Side-chain replacements in a nanobody against a PqqD family protein

The target was a PqqD family protein from Pseudomonadota, possibly a single domain of it.

Target sequence: MPEEKLQRSKDLLGAAVGEEFLMMSIEKGSYFSLNSVGARIWELLENPLTVGELVIRLAEEYDVSPDTCRNEVETFLTALRERGMLN

Starting nanobody: QVQLVESGGGSVQPGGSLRLSCVVSGYTISGLLSGWFRQVPGKGLEWVSGIRGSTGTTYYADSVKGRFTISQDNAKNTVYLQMNSLKPEDTAMYYCAAVPPSTGAGLREGYWGKGTQVTVSS

Backbone model:
């Protein structure tokens, strides 16, 4: 689990439109927008990362505690998995 | 229930024009960021154009800028894509899609239609 790399699914589109970041998966029938933090997570996962690596990066970027950051990151990743956005 | 129904697809020769329509029911388009995506067989999706319903602000991918015009008719709750100077590379299934604006943490679910086919060939 801690050693598993998170990887974006191949059949997904992300696009920045104004201040919105839009995500679509035809296969899963999903379409939604991300906030700026969600968009940053998606950008960082352009290359596979572990949850630990992702949390470290985001906690530094947003000046938040690692524990708070991990909880929010894991909640967001669960939402992505439910929509088929991660392998 | 929110539904988006596309129409206006078809076959045209290069240089031709088509107008796509997207009739929205169950939500007022003035509260949506609406737009168009396209899927080329054997390739990924591409975002094409968007319009912010509240302001009328329009957005275009570089590949269609100057050729495509997005608009909306609030009275008919309908979004349009006027496609001029069509090229073979514009051949795709075109999907209308819409989301409420992102206003907080997390993500907001959007809506999208079943698509309408556009084919540009000699």
């Amino acid at each position: 689990m801690p050693e598993e790399k998170l990887q974006r699914s191949k059949d997904l589109l992300g696009a920045a439109v104004g201040e919105e970041f839009l995500m679509m998966s035809i296969e899963k029938g999903s379409y939604f927008s991300l906030n700026s933090v969600g968009a940053r997570i998606w950008e960082l996962l352009e290359n596979p990362l572990t949850v630990g690596e992702l949390v470290i990066r985001l906690a530094e970027e947003y000046d938040v505690s690692p524990d708070t950051c991990r909880n929010e990151v894991e909640t967001f990743l669960t939402a992505l998995r439910e929509r088929g956005m991660l392998n | 229930q929110v539904q988006l129904v596309e129409s206006g697809g078809g076959s045209v020769q290069p240089g031709g024009s088509l107008r796509l329509s997207c009739v929205v029911s169950g939500y007022t388009i003035s509260g949506l960021l609406s737009g168009w995506f396209r899927q080329v067989p054997g390739k990924g999706l591409e975002w094409v154009s968007g319009i912010r319903g509240s302001t009328g602000t329009t957005y275009y991918a570089d590949s269609v800028k100057g050729r495509f015009t997005i608009s909306q008719d609030n009275a008919k709750n309908t979004v349009y894509l006027q496609m001029n100077s069509l090229k073979p590379e514009d051949t795709a299934m075109y999907y209308c899609a819409a989301v409420p604006p992102s206003t907080g943490a997390g993500l907001r679910e959007g809506y999208w239609g079943k698509g309408t086919q556009v084919t540009v060939s000699s």

Numbering is sequential along each chain, without antibody conventions. All structures and binding effects here were computed, so they are plausible estimates and not measurements.

The starting design sat against the target's strands. Binder framework residues F37, L45, W47, Y95 and W112 covered a largely hydrophobic face that included target L13, V17, L22, M24, I26 and Y31. CDR3 ran alongside target Y31 to N35, making backbone hydrogen bonds. Salt bridges joined binder R52 to target E20 and binder E109 to target R83. This was the first working design, the best so far, on which replacements were made.

Variant 1. The replacements were V to A at position 99 and G to D at position 104. Binder V99 had rested on target Y31, F32 and S33, and G104 had hydrogen-bonded to target N35 through its backbone. In prediction, the variant looked like a step backward. No reliable pose emerged. Alanine may have left a gap, or aspartate may have strained the loop.

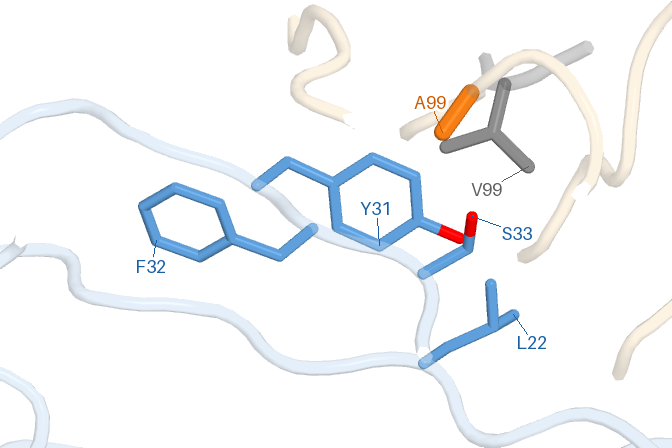
V to A at position 99 beside target L22, Y31, F32 and S33, with the old side chain gray, the new one orange and the target blue. The close-ups each come from a single predicted structure, whose polar contacts are dashed; only those that persist from model to model count as bonds in the text.

Variant 2. R to Q at position 108 came with G to E at position 110. Both old residues had paired their backbones with the target's, at S33 and Y31 respectively. Predicted binding was greatly diminished, and the binder could not be placed with confidence. A glutamate may not have fitted where glycine lay against the target strand.

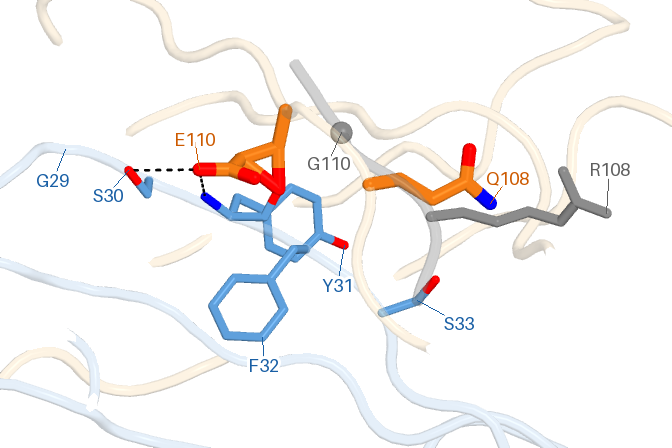
G to E at position 110 and R to Q at position 108, with target G29 to S33.

Variant 3. The binder was altered by R to M at position 52, in CDR2, and G to V at position 110. R52 had formed the salt bridge with target E20, and G110 the backbone bond with target Y31. The modelled grip loosened sharply, leaving no dependable pose. Methionine could not pair with a charge, and valine may have crowded the strand.

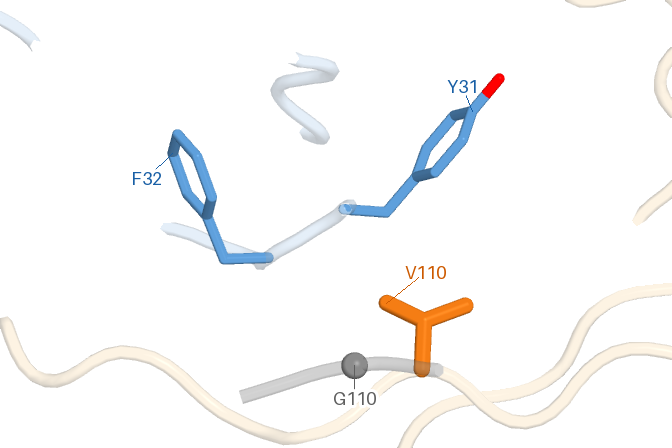
G to V at position 110, with target Y31 and F32.

Variant 4. A to L at position 105 accompanied E to Y at position 109. Binder A105 had grazed target N35, while E109 had paired with target R83. Together they produced a predicted loss in binding. L105 reached target V37, Y109 lay on target F32 and R83, and binder Q39 met target I26, but binder L107 lost touch with R83. The added packing perhaps failed to repay the missing salt bridge.

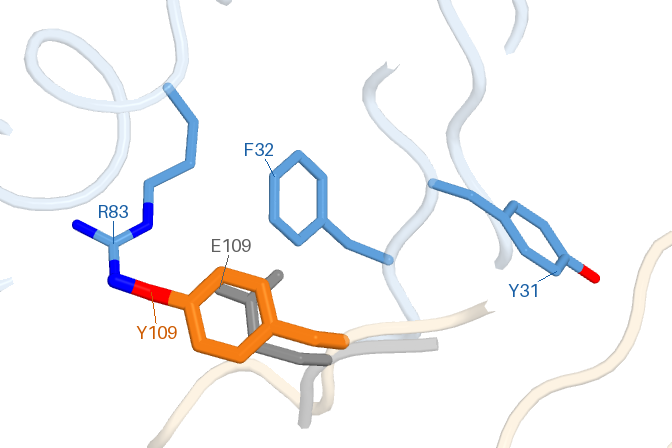
E to Y at position 109, with target Y31, F32 and R83.

Variant 5. The replacements were L to I at position 107 and R to V at position 108. Binder L107 had packed against target F32, L34 and R83, and R108 had bonded to the backbone of target S33. The model suggested a more potent binder, and this became the working design. I107 kept leucine's contacts and added target F76, while V108 preserved the backbone bond. Both new residues were beta-branched, which may have suited an extended chain, though neither was tested alone.

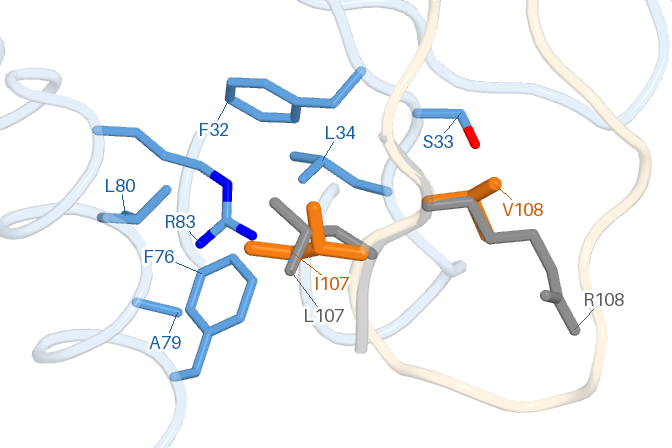
L to I at position 107 and R to V at position 108, with target F32, S33, L34, F76, A79, L80 and R83.

Variant 6. A to Q at position 98 was paired with I to K at position 107. Binder A98 had only brushed target Y31, whereas I107 had sat among target F32, L34, F76 and R83. The predicted grip was much looser than before, with no trustworthy pose. Lysine would have brought a positive charge into a greasy pocket beside an arginine, a plausible cause.

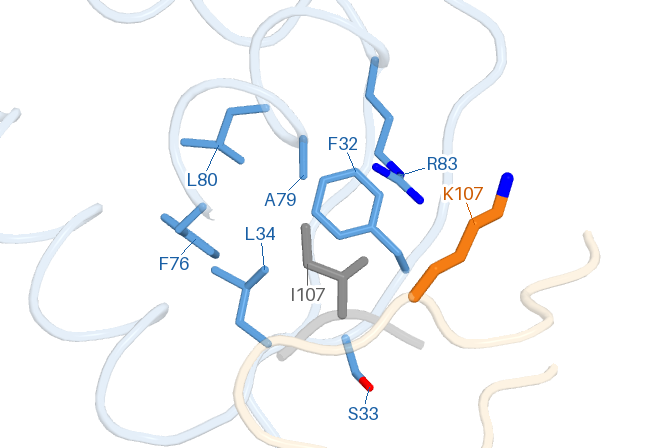
I to K at position 107, laid onto the earlier design's pose, with target F32, L34, F76 and R83.

Variant 7. L to Y at position 33, in CDR1, came with Y to R at position 111. Binder L33 had contacted target V17, E20 and L22, and Y111 had skimmed target Y31. This looked like a long step backward in the model, which found no convincing pose. Tyrosine may have fitted the leucine's site poorly, and losing the ring at 111 may also have mattered.

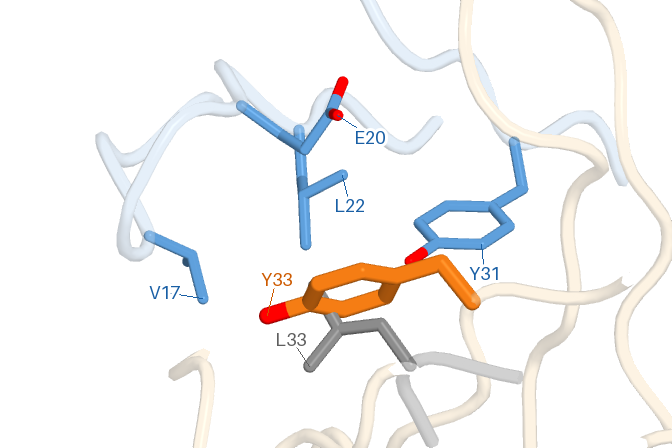
L to Y at position 33, with target V17, E20, L22 and Y31.

Variant 8. Next came I to V at position 107 and V to P at position 108. The former residues had occupied the pocket by target F32 and F76 and bonded to target S33, respectively. Computed binding was heavily diminished, and the pose was uncertain. Proline lacked the amide hydrogen for strand pairing, and the shorter valine may have underfilled the pocket.

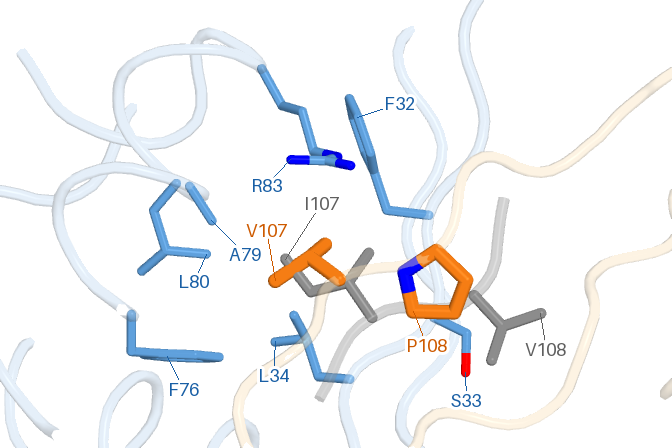
I to V at position 107 and V to P at position 108, with target F32, S33, L34, F76 and R83.

Variant 9. The binder received L to I at position 33 and Y to H at position 59, in CDR2. L33 had touched target V17, E20 and L22, and Y59 had covered target V17 and G18. Its predicted hold weakened greatly. H59 kept those contacts and added a hydrogen bond to the G18 backbone, and binder I107 gained target L80. However, I33 retained only E20, binder F37 lost target L13 and L22, and binder G106 lost its bond to target N35. The altered shape at 33 may have unsettled the hydrophobic face.

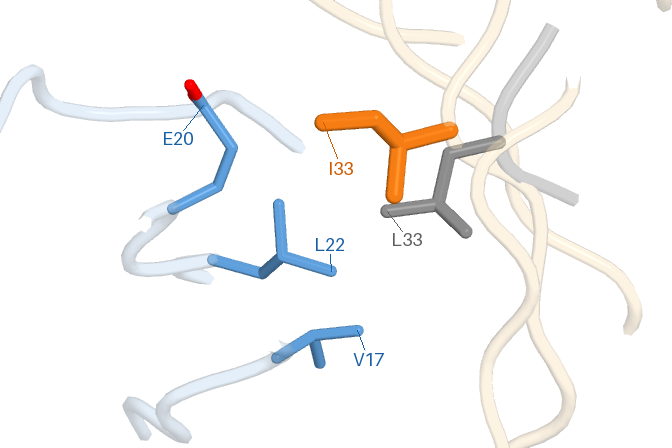
L to I at position 33, with target V17, E20 and L22.

Variant 10. G to H at position 110 accompanied Y to M at position 111. Binder G110 had bonded to the backbone of target Y31, a residue that Y111 touched only lightly. The pair produced a large predicted loss and no credible pose. As with glutamate and valine, there may have been no room for a side chain at 110, although each came with another replacement.

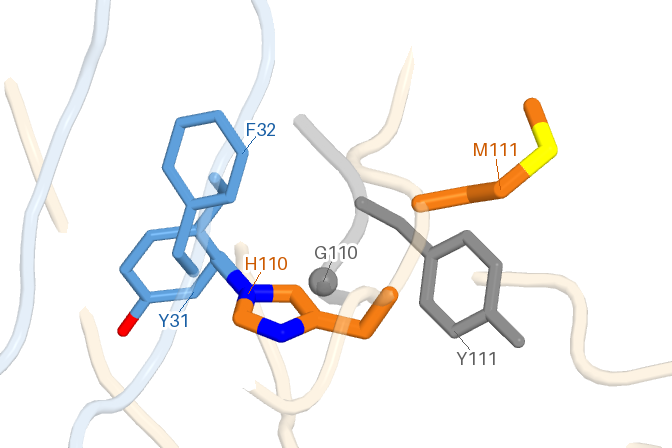
G to H at position 110 and Y to M at position 111, with target Y31 and F32.

Variant 11. The replacements were R to W at position 52 and I to S at position 107. Binder R52 had packed and paired with target E20, and I107 had contacted target F32, L34, F76 and R83. The binder was predicted to be far less potent, and its placement was unresolved. Removing both a charge pair and a hydrophobic anchor probably cost too much.

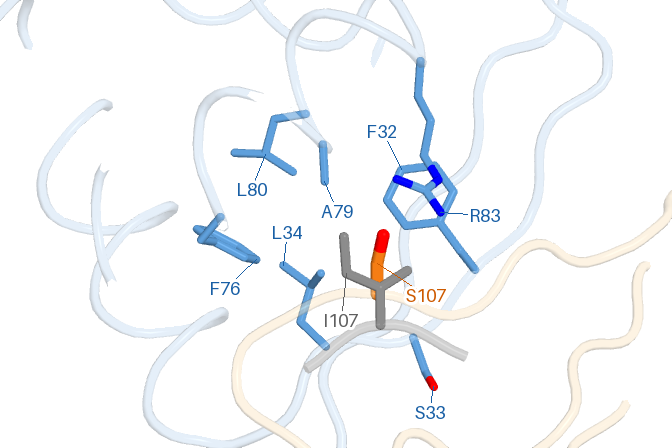
I to S at position 107, with target F32, L34, F76 and R83.

Variant 12. I to N at position 107 came with V to L at position 108, changing the pocket residue and its neighbour bonded to target S33. The modelled grip was far looser, with no reliable pose. Asparagine was close to isoleucine in size but polar, so it probably suited the pocket poorly. Leucine's share was unclear.

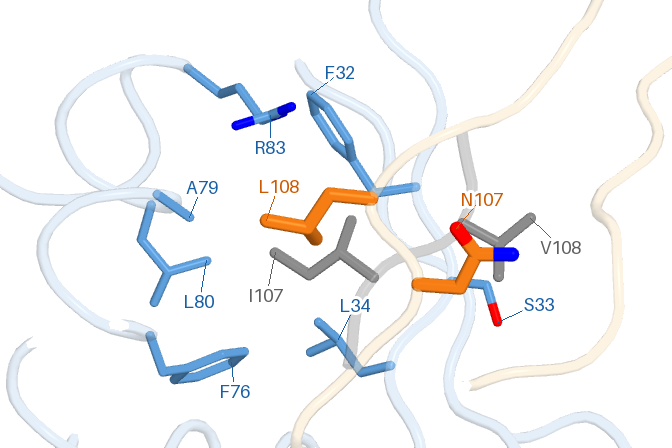
I to N at position 107 and V to L at position 108, with target F32, S33, L34, F76 and R83.

Variant 13. L to F at position 33 was paired with Y to A at position 111. Binder L33 had lain on target V17, E20 and L22, with Y111 at the fringe of target Y31. The prediction looked like a major setback. F33 kept V17 and E20 but missed L22. A111 still grazed target Y31, but binder W112 no longer packed against it. Leucine's shape may have mattered, or Y111 may have supported its neighbour.

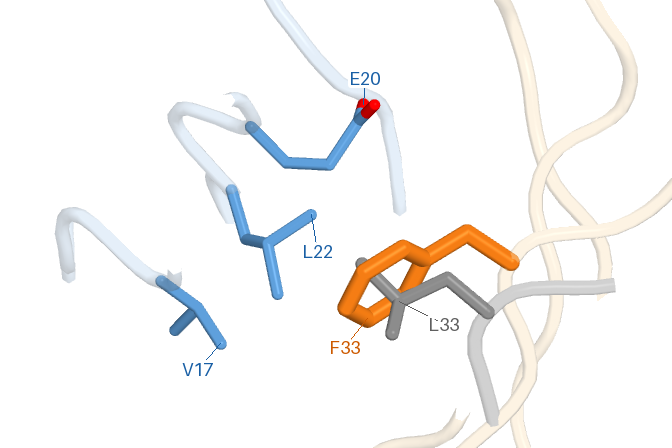
L to F at position 33, with target V17, E20 and L22.

Variant 14. The replacements were G to P at position 106 and V to T at position 108. The old residues had made backbone bonds with target N35 and S33, respectively. Predicted binding was enhanced, and this became the working design. Both bonds survived, and P106 also packed on target F76. Proline may have stiffened the loop in a useful shape while threonine preserved beta-branching, but their contributions were not separated.

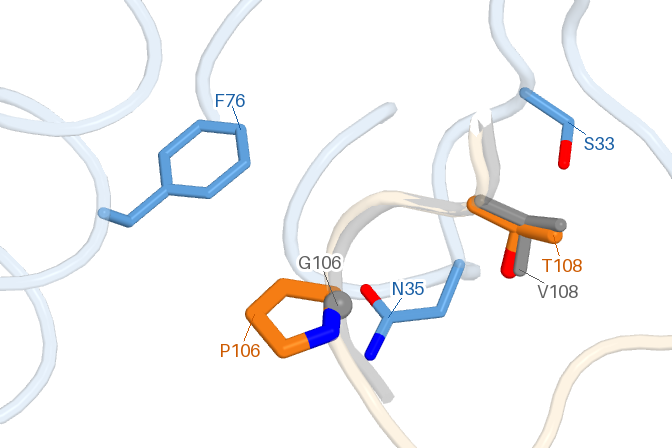
G to P at position 106 and V to T at position 108, with target S33, N35 and F76.

Variant 15. The binder was altered by Y to I at position 59 and A to Y at position 97. Y59 had covered target V17 and G18, and A97 had sat against target Y31. The computed grip loosened drastically, and no pose was dependable. Tyrosine may have been too bulky at 97, and isoleucine a poor substitute for the flat ring at 59.

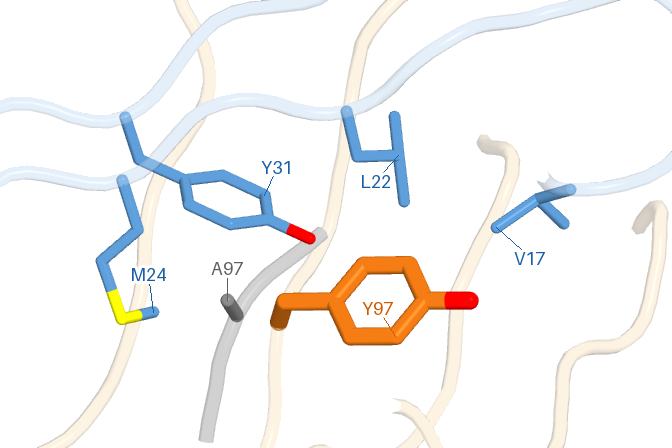
A to Y at position 97, with target V17, L22, M24 and Y31.

Variant 16. V to F at position 99 accompanied P to W at position 106. Binder V99 had touched target L22, Y31, F32 and S33, while P106 had bonded to target N35 and packed on F76. The pair produced a predicted loss in binding. W106 kept the bond and spread over target N35, V37, I41, E72, V73 and F76. However, F99 lost target Y31, binder F37 lost target L13 and Y31, and binder L45 lost target I26. The larger rings may have levered the framework away.

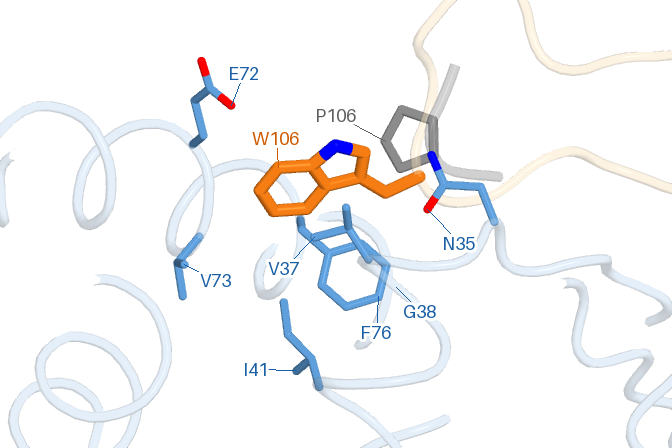
P to W at position 106, with target N35, V37, G38, I41, E72, V73 and F76.

The best design overall was variant 14, which differed from the start by P106, I107 and T108. It was predicted to bind far better than the starting design, with moderate confidence in the modelled interface.

Final sequence: QVQLVESGGGSVQPGGSLRLSCVVSGYTISGLLSGWFRQVPGKGLEWVSGIRGSTGTTYYADSVKGRFTISQDNAKNTVYLQMNSLKPEDTAMYYCAAVPPSTGAPITEGYWGKGTQVTVSS

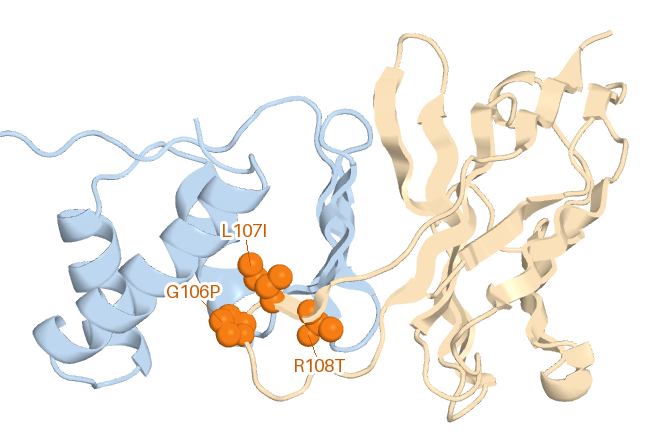
The final complex, with the target pale blue, the binder pale orange and the side chains that differ from the start as orange spheres.

The predictions favored a binder that paired its CDR3 backbone with target Y31, S33 and N35 while keeping F37, L45, W47, Y95 and W112 seated on the hydrophobic face. On the binder, they favored proline at 106 against target F76, isoleucine at 107 in the pocket by target F32, L34 and F76, beta-branched threonine at 108 and glycine at 110. They also favored keeping L33, Y59, Y111, compact A97 and V99, and the charges of R52 and E109 opposite target E20 and R83.

Since replacements always came in pairs, these preferences remained inferences. The predictions argued against polar or shorter residues at 107, proline at 108, any of the side chains tried at 110, and extra bulk that gained contacts at the edge while costing the framework its packing.